Side-chain replacements in a minibinder against a bacterial acetyltransferase

The target is a putative acetyltransferase from bacteria.

Target sequence: MNSFISDISASEYQEVVDVWEPSVRATHDFLQEEDIAYFKPLILEHYLDAVQLKAWRDEKNKILGFSGVADGNLEMLFIHPDSRGKGIGKTLLEYSITYLNVTKVDVNEQNEQAVGFYLKQGFTQIGRSEKDPTGKPYPILHLQLNP

Starting binder sequence: QSLRRRYFNPSNRVLTRIIRKFLRKYKDGELTLEEAFEKNLEFLDMAGFTPEGKEELIEAFNREYEIMLAQ

Predicted structure:
Amino acid sequence: MNSFISDISASEYQEVVDVWEPSVRATHDFLQEEDIAYFKPLILEHYLDAVQLKAWRDEKNKILGFSGVADGNLEMLFIHPDSRGKGIGKTLLEYSITYLNVTKVDVNEQNEQAVGFYLKQGFTQIGRSEKDPTGKPYPILHLQLNP
Amino acid sequence: QSLRRRYFNPSNRVLTRIIRKFLRKYKDGELTLEEAFEKNLEFLDMAGFTPEGKEELIEAFNREYEIMLAQ
């Protein structure tokens, strides 16, 4: 097992957000400054505490990507855009499957790139919700590794 | 604008864990039941839940509260 994957402490949550922010900016042209300002406190104050976090770190211990797992579900997977193409996302996902018992992921139907990534890794669609968990009309695909 | 939520997709599992955090503080004596409920409602407002979404989560809160009491 590659030893680049390790735990994230609460003192590192700002560094995690500093990976999340450029990741979403690089892939979503319509993301506005008010969206970033809206999501940051939610992530810092609530969502990172609600998952088991793992970092993929370089030799200087800098977080280049991270995952968040809750109850066998992959809740978060974000890679700094400068570090894409190095297999970090696949490595974190494989670690989550092997060591954190991940079998499921929920993904916005409109996020075609993420859907494609998970399908390529062996996940299949087992369901769909018309609304996201907050009640807004953003369809969610429910994907599972074959049982 | 209507697509803004798709980057941040908290599942019911994550939401349940946050609800449980405030309920655990009630059980530990750090919060009253009313304070725990209020903090959960504040979280739901911050997270932008629709009235329908809030109603569903209030039902989930009641279920988690019942489970906590049974332990």

All structures and binding outcomes here come from computational prediction, not from measurement.

Step 1 applies p.Val14Tyr + p.Ile18Phe to the starting binder, our first baseline, and predicted binding is reduced. On the binder's first helix, Val14 rests against the target's Glu75, and Ile18 against its His46, Tyr47 and Ala50. The variant cannot be placed reliably, so its contacts are unknown. Two aromatic rings may be too bulky here.

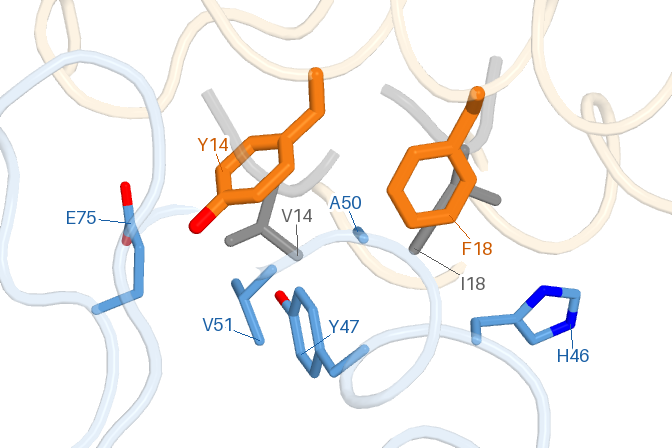
Binder p.Val14Tyr + p.Ile18Phe near target His46, Tyr47, Ala50 and Glu75, with old side chains in gray, new ones in orange and target residues in blue. These views use one predicted model apiece and draw its polar contacts as dashes; the text follows the consensus of the predictions, so the two can differ.

Step 2, p.Phe8Tyr + p.Met46Gln, improves the modelled interface. In the binder's N-terminal loop, Phe8 lies against target Phe39, Ile43 and Tyr47. Tyrosine keeps Tyr47, reaches Met76 and hydrogen-bonds to Glu75, so its hydroxyl plausibly adds a polar anchor to the ring packing. On the binder's second helix, Gln46 keeps methionine's contact with target Leu42 but loses Pro41. The pair becomes the baseline.

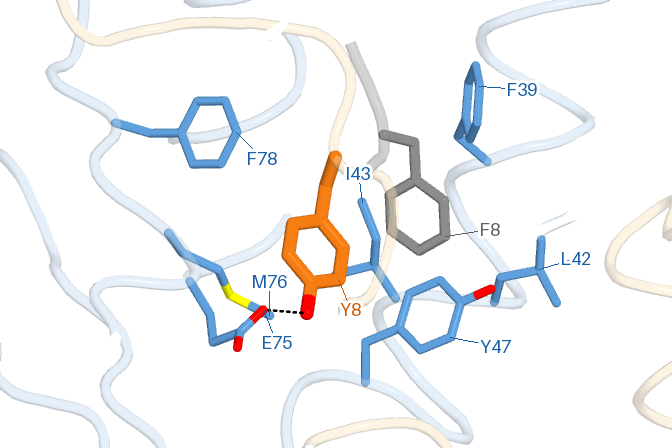
Binder p.Phe8Tyr among target Phe39, Ile43, Tyr47, Glu75 and Met76.

Step 3 is p.Arg5Gln + p.Tyr7Trp + p.Ala47Val, and predicted affinity is lower. Binder position 5 has little contact either way. Tyr7 sits against target His28, Leu31, Asp35 and Phe39, whereas tryptophan keeps only His28 and Leu31. Val47 loses alanine's packing on target Leu42, and binder Tyr8 loses its bond to Glu75. The larger side chains may fit less well, and the baseline stays.

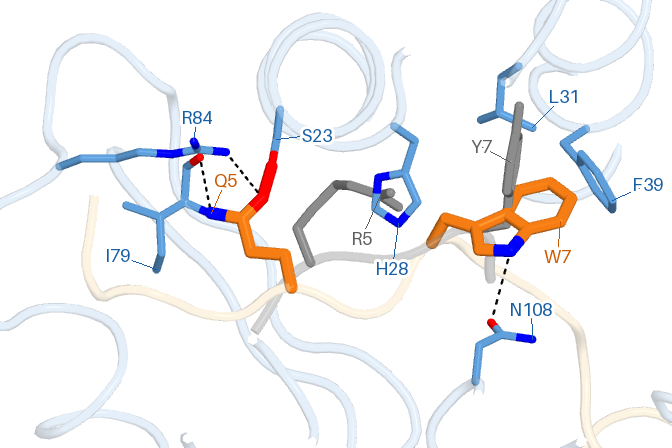
Binder p.Tyr7Trp and p.Arg5Gln near target His28, Leu31 and Phe39.

Step 4, p.Leu3Met + p.Pro10Arg + p.Phe43Ile, is predicted to impair binding severely. No dependable bound arrangement emerges. In the baseline, binder Leu3 has no stable partner, but Pro10 leans on target Tyr47 and Phe43 covers Leu42, His46 and Tyr47. Removing both rings from this largely nonpolar patch is the likelier cause.

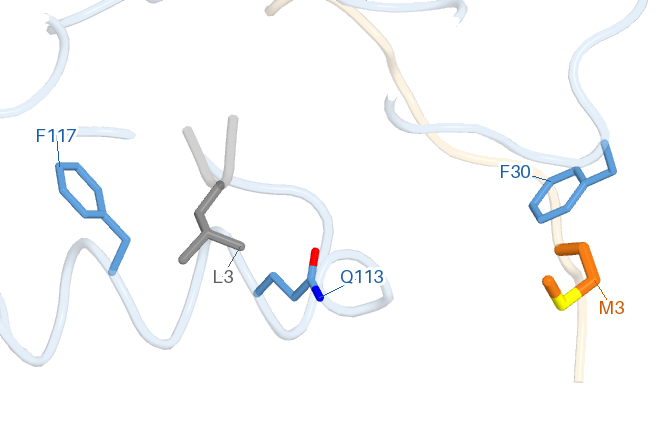
Binder p.Leu3Met, with the variant overlaid on the baseline's pose, near target Phe30, Gln113 and Phe117.

With step 5, p.Gln1Tyr + p.Phe49Asn, the modelled interface deteriorates. Binder position 1 makes no lasting contact before or after. Phe49, in the loop after the second helix, packs against target Thr134, which the smaller, polar asparagine only grazes. That lost cover may matter, as may the lost bond from binder Tyr8 to target Glu75.

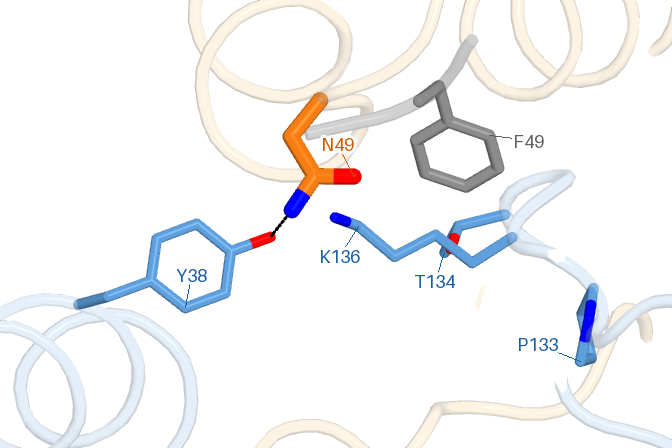
Binder p.Phe49Asn near target Tyr38, Pro133, Thr134 and Lys136.

Step 6 tries p.Leu3Ile + p.Phe43Tyr, and predicted binding is essentially unchanged. Binder Ile3 just brushes target Phe30. Tyr43 preserves the ring's packing on target Leu42, His46 and Tyr47 and adds a hydrogen bond to Tyr47. Meanwhile binder Arg13 loses polar links to target Asn73, Glu75 and Asp106, perhaps cancelling the gain. The baseline stays.

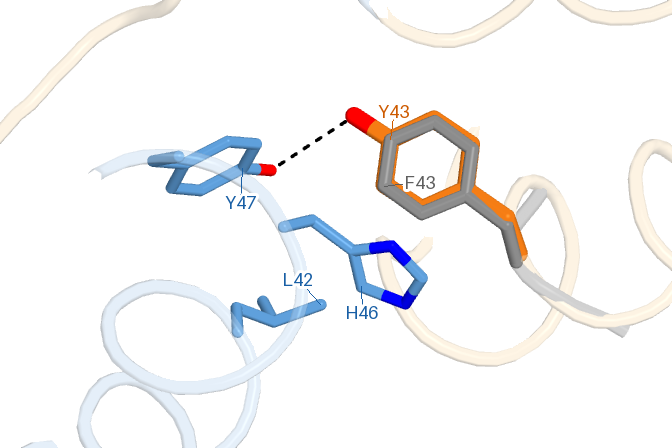
Binder p.Phe43Tyr against target Leu42, His46 and Tyr47.

For step 7, p.Ser11Ala + p.Arg17Asn, predicted affinity is much lower. In the baseline, binder Ser11 hydrogen-bonds to target Glu75 through both backbone and side chain. Arg17 bonds to the backbone of target Ala50 and forms a salt bridge with Asp71. Alanine has no hydroxyl and asparagine no charge, but with no trustworthy model of the variant complex, this step cannot tell which loss matters.

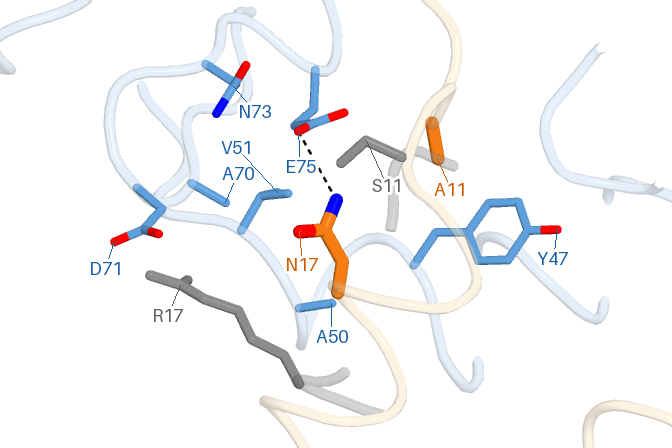
Binder p.Arg17Asn and p.Ser11Ala near target Ala50, Asp71 and Glu75.

Step 8, p.Arg6Met + p.Tyr8His, reduces predicted binding. Binder Arg6 only skims the target, and methionine finds no regular partner. His8 gives up tyrosine's contacts with target Tyr47, Glu75 and Met76, and the binder shifts. A smaller, more polar ring probably cannot span this site as tyrosine does.

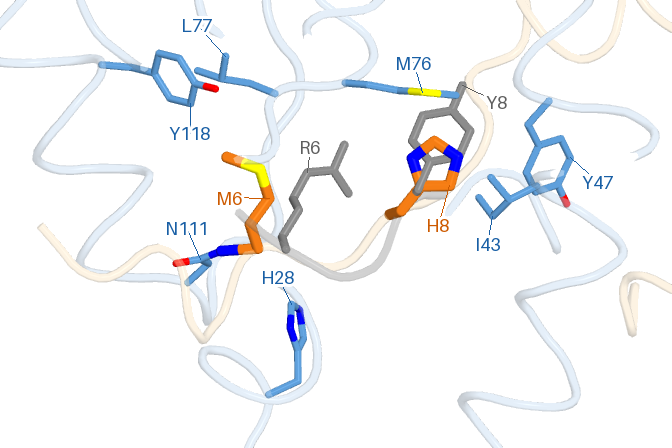
Binder p.Arg6Met and p.Tyr8His near target His28, Tyr47 and Met76.

In step 9, p.Arg6Pro + p.Asn9Thr + p.Gly48Glu, the modelled interface improves greatly. Binder positions 6 and 9 go from glancing contact to real packing: Pro6 on target Asn108 and Tyr138, and Thr9 on Asp132, with a hydrogen bond too. Glu48 trades glycine's backbone bonds to target Tyr38 and Lys136 for packing on Tyr38. Proline may also stiffen the loop, though no replacement can be credited alone. All three enter the baseline.

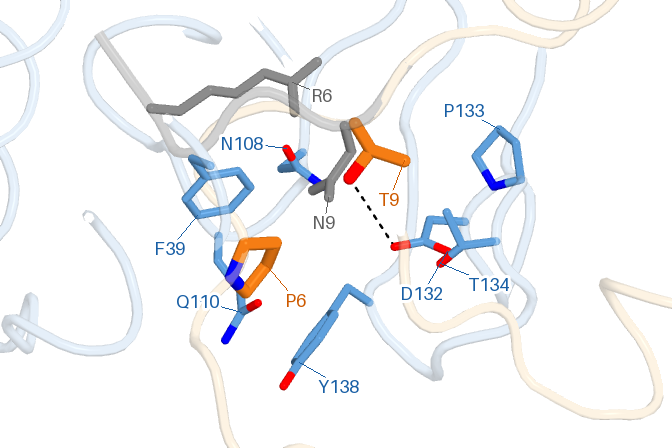
Binder p.Arg6Pro and p.Asn9Thr, with the old binder overlaid on the new pose, near target Asn108, Asp132 and Tyr138.

Step 10 makes p.Arg4Gln + p.Thr9Ile, and predicted affinity is lower. Binder Arg4 has a backbone hydrogen bond to target Tyr138, while glutamine only drifts near Gln110 and Asn111. Ile9 still packs on target Asp132 but has no hydroxyl to bond with it. A purely nonpolar group is probably a poorer neighbour for that carboxylate.

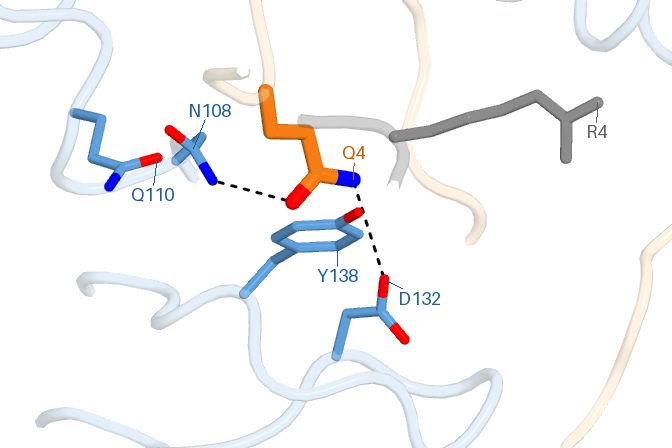
Binder p.Arg4Gln, with the old binder overlaid on the new pose, near target Asn108, Gln110, Asp132 and Tyr138.

Step 11, p.Arg5Gln + p.Tyr8Asn + p.Gln46Asn, sharply reduces predicted binding. The binder moves: its loosely held position 5 settles on target Leu77 and Phe78, and position 8 leaves Tyr47 and Met76 for Trp20 and Phe39. Asn46, one carbon shorter than glutamine, loses the packing on target Leu42 and the hydrogen bonds to Glu45 and His46. Both asparagines may be too short for the original sites.

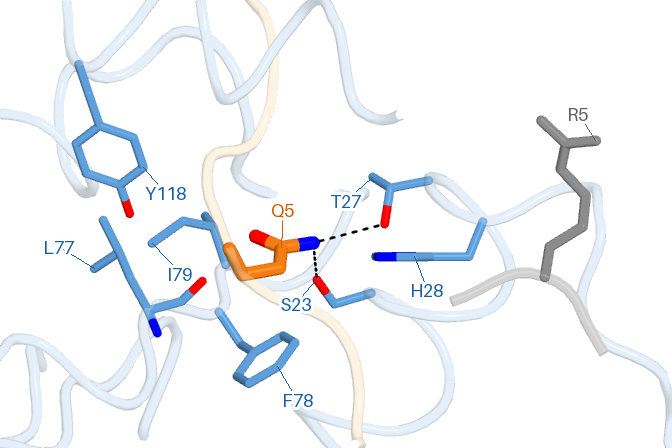
Binder p.Arg5Gln, with the old binder overlaid on the new pose, near target Leu77 and Phe78.

Step 12 brings p.Phe43Met + p.Ala47Glu, and the modelled interface deteriorates badly. Binder Met43 makes a backbone bond to target Tyr38 but loses the ring's packing on Leu42, His46 and Tyr47. Glu47 abandons target Leu42 and puts a negative charge near Glu34. Lost aromatic packing and charge repulsion could both contribute.

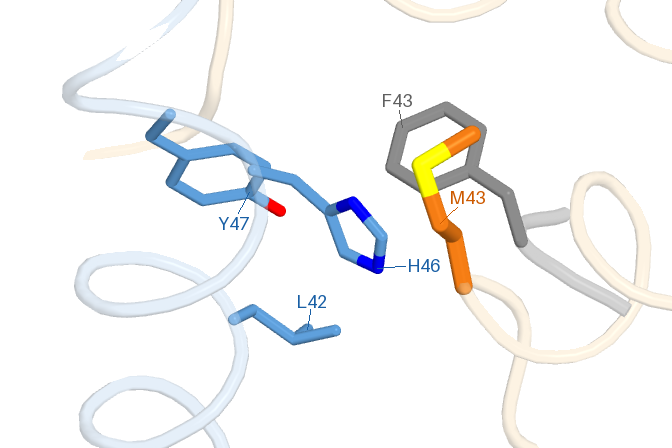
Binder p.Phe43Met beside target Leu42, His46 and Tyr47.

After step 13, p.Arg17Asn + p.Gly53Ala, predicted affinity is higher. Binder Asn17 keeps arginine's packing and hydrogen bond at target Ala50, while giving up Ala70 and the Asp71 salt bridge. On the third helix, Ala53 packs on target Thr134, which glycine hardly reaches, and alanine generally stabilizes helices. Both join the baseline. The salt bridge appears dispensable, which points to p.Ser11Ala as the trouble in step 7, although the backgrounds differ.

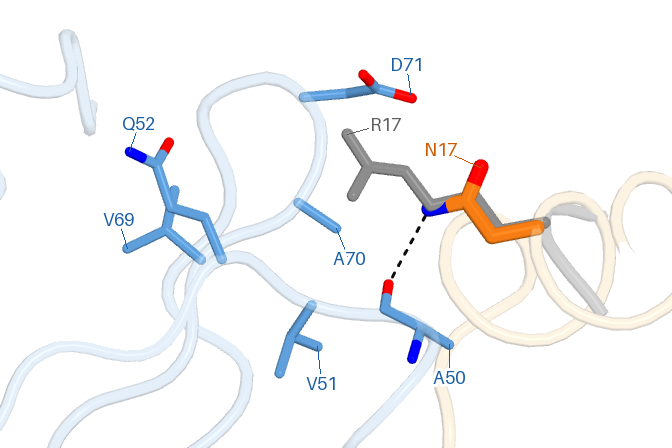
Binder p.Arg17Asn near target Ala50, Ala70 and Asp71.

Step 14, p.Arg5Gly + p.Tyr7Trp + p.Glu48Asn, is predicted to impair binding. Binder Gly5 loses arginine's faint contacts, and Trp7 keeps most of tyrosine's partners but not target Val24. Asn48 stays on target Tyr38 and adds a backbone bond to Lys136. The binder shifts, and its Arg4 loses a salt bridge to target Asp35. A looser loop or the bulkier ring could be responsible.

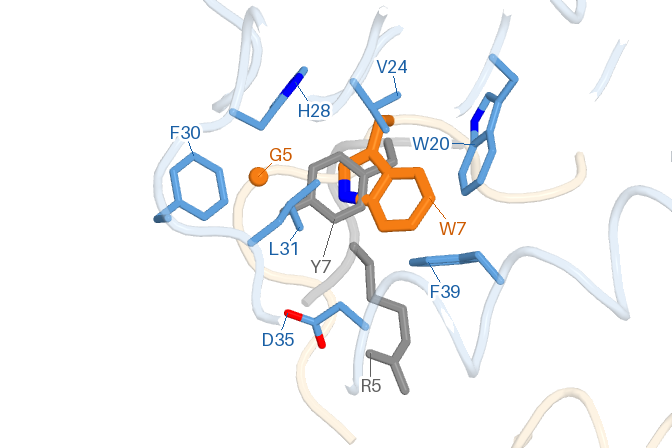
Binder p.Tyr7Trp and p.Arg5Gly near target Val24, His28, Leu31, Asp35 and Phe39.

With step 15, p.Tyr7Glu + p.Tyr8Leu + p.Glu48Leu, predicted binding is greatly reduced. The binder repositions, and its Leu8 leaves target Tyr47, Glu75 and Met76 for the nonpolar patch of Trp20, Val24, Leu31 and Phe39, much of it formerly covered by Tyr7. Glu7 ends up against target Phe78, while Leu48 stays on Tyr38. Losing both tyrosines and introducing a charge probably throws the loop out of register.

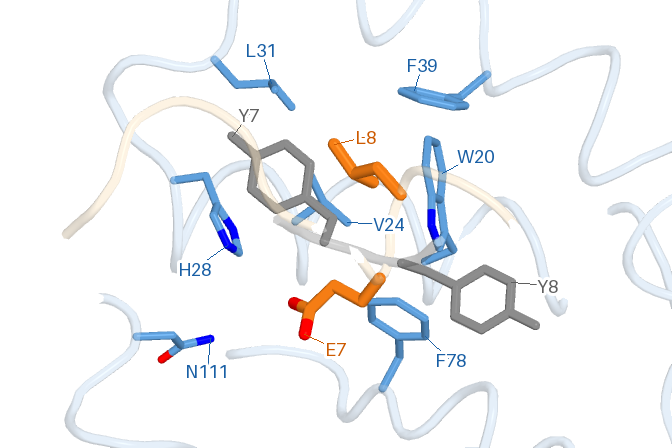
Binder p.Tyr7Glu and p.Tyr8Leu, with the old binder overlaid on the new pose, near target Trp20, Val24, Leu31, Phe39 and Phe78.

Step 16 is p.Ser2Lys + p.Phe49Leu, and predicted affinity is lower. Binder position 2 remains unengaged, and Leu49 packs on target Thr134 as phenylalanine does, so the direct contacts explain little. Nearby, binder Ala47 loses its hold on target Leu42 and Lys136, suggesting that the ring helps position this segment.

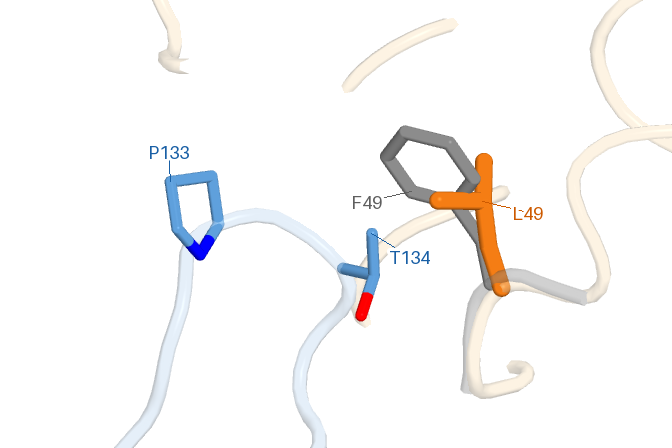
Binder p.Phe49Leu beside target Pro133 and Thr134.

Step 17, p.Tyr7Gly + p.Ala47Leu, leaves predicted binding about the same. Binder Gly7 gives up tyrosine's broad packing, yet Leu47 stays on target Leu42, and binder Arg13 gains a salt bridge to Glu75. Such gains may compensate, but the contacts do not fully explain the tolerance. Neither the ring at 7 nor a tiny residue at 47 appears essential. The baseline stays.

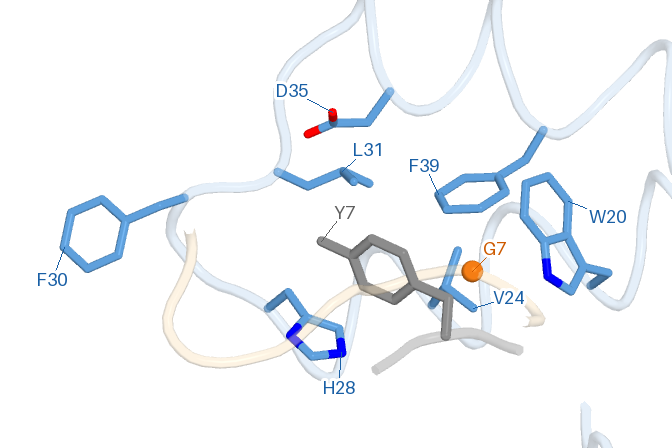
Binder p.Tyr7Gly near target Val24, His28, Leu31, Asp35 and Phe39.

In step 18, p.Arg13Tyr + p.Phe49Leu, the modelled interface deteriorates markedly. Binder Arg13, despite lying near target Lys104, hydrogen-bonds to Asn73 and forms a salt bridge with Asp106. Tyrosine retains only packing on Asp71 and Asn73. Leu49 again stays on target Thr134. The drop exceeds that of step 16, which shares p.Phe49Leu, suggesting that this acidic patch prefers arginine.

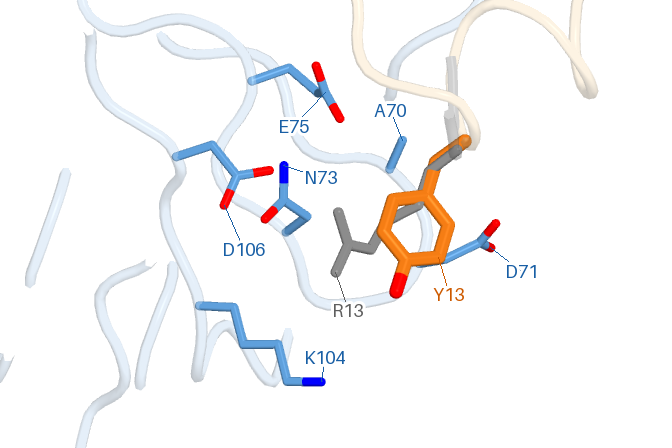
Binder p.Arg13Tyr among target Asp71, Asn73, Glu75, Lys104 and Asp106.

The best design overall is the baseline from step 13, carrying p.Arg6Pro + p.Phe8Tyr + p.Asn9Thr + p.Arg17Asn + p.Met46Gln + p.Gly48Glu + p.Gly53Ala. Its interface is modelled with confidence, and its predicted binding is much improved over the start.

Final binder sequence: QSLRRPYYTPSNRVLTNIIRKFLRKYKDGELTLEEAFEKNLEFLDQAEFTPEAKEELIEAFNREYEIMLAQ

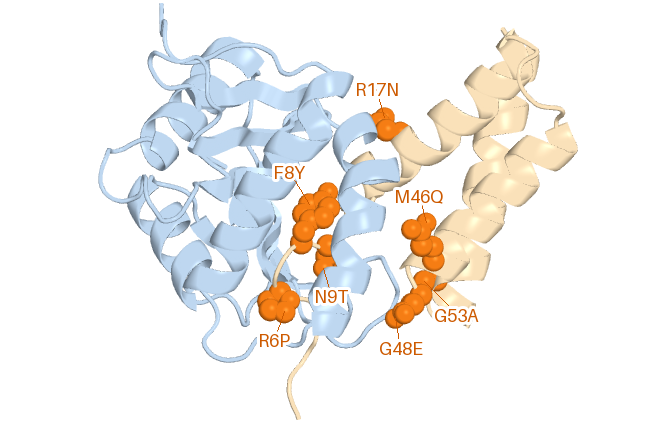
The whole final complex, with the target in pale blue, the binder in pale orange and side chains that differ from the start as orange spheres.

Since every step combines replacements, preferences at single positions are inferences. The predictions favor a binder loop with proline at 6, tyrosine at 8 reaching target Tyr47, Glu75 and Met76, and small hydroxyl side chains at 9 and 11 for target Asp132 and Glu75. Around target Leu42, His46 and Tyr47, they favor an aromatic ring at binder position 43, supported by Pro10, Ile18 and Gln46. Binder Arg13 suits the acidic patch around target Asp106, while asparagine suffices at 17. Binder Phe49 and Ala53 cover target Thr134, and Glu48 rests on Tyr38.

The same predictions argue against large aromatics at binder positions 14 and 18 together, tryptophan or glutamate at 7, smaller residues at 8 or 49, loss of the ring at 43 or the charge at 13, and an acidic residue at 47 near target Glu34.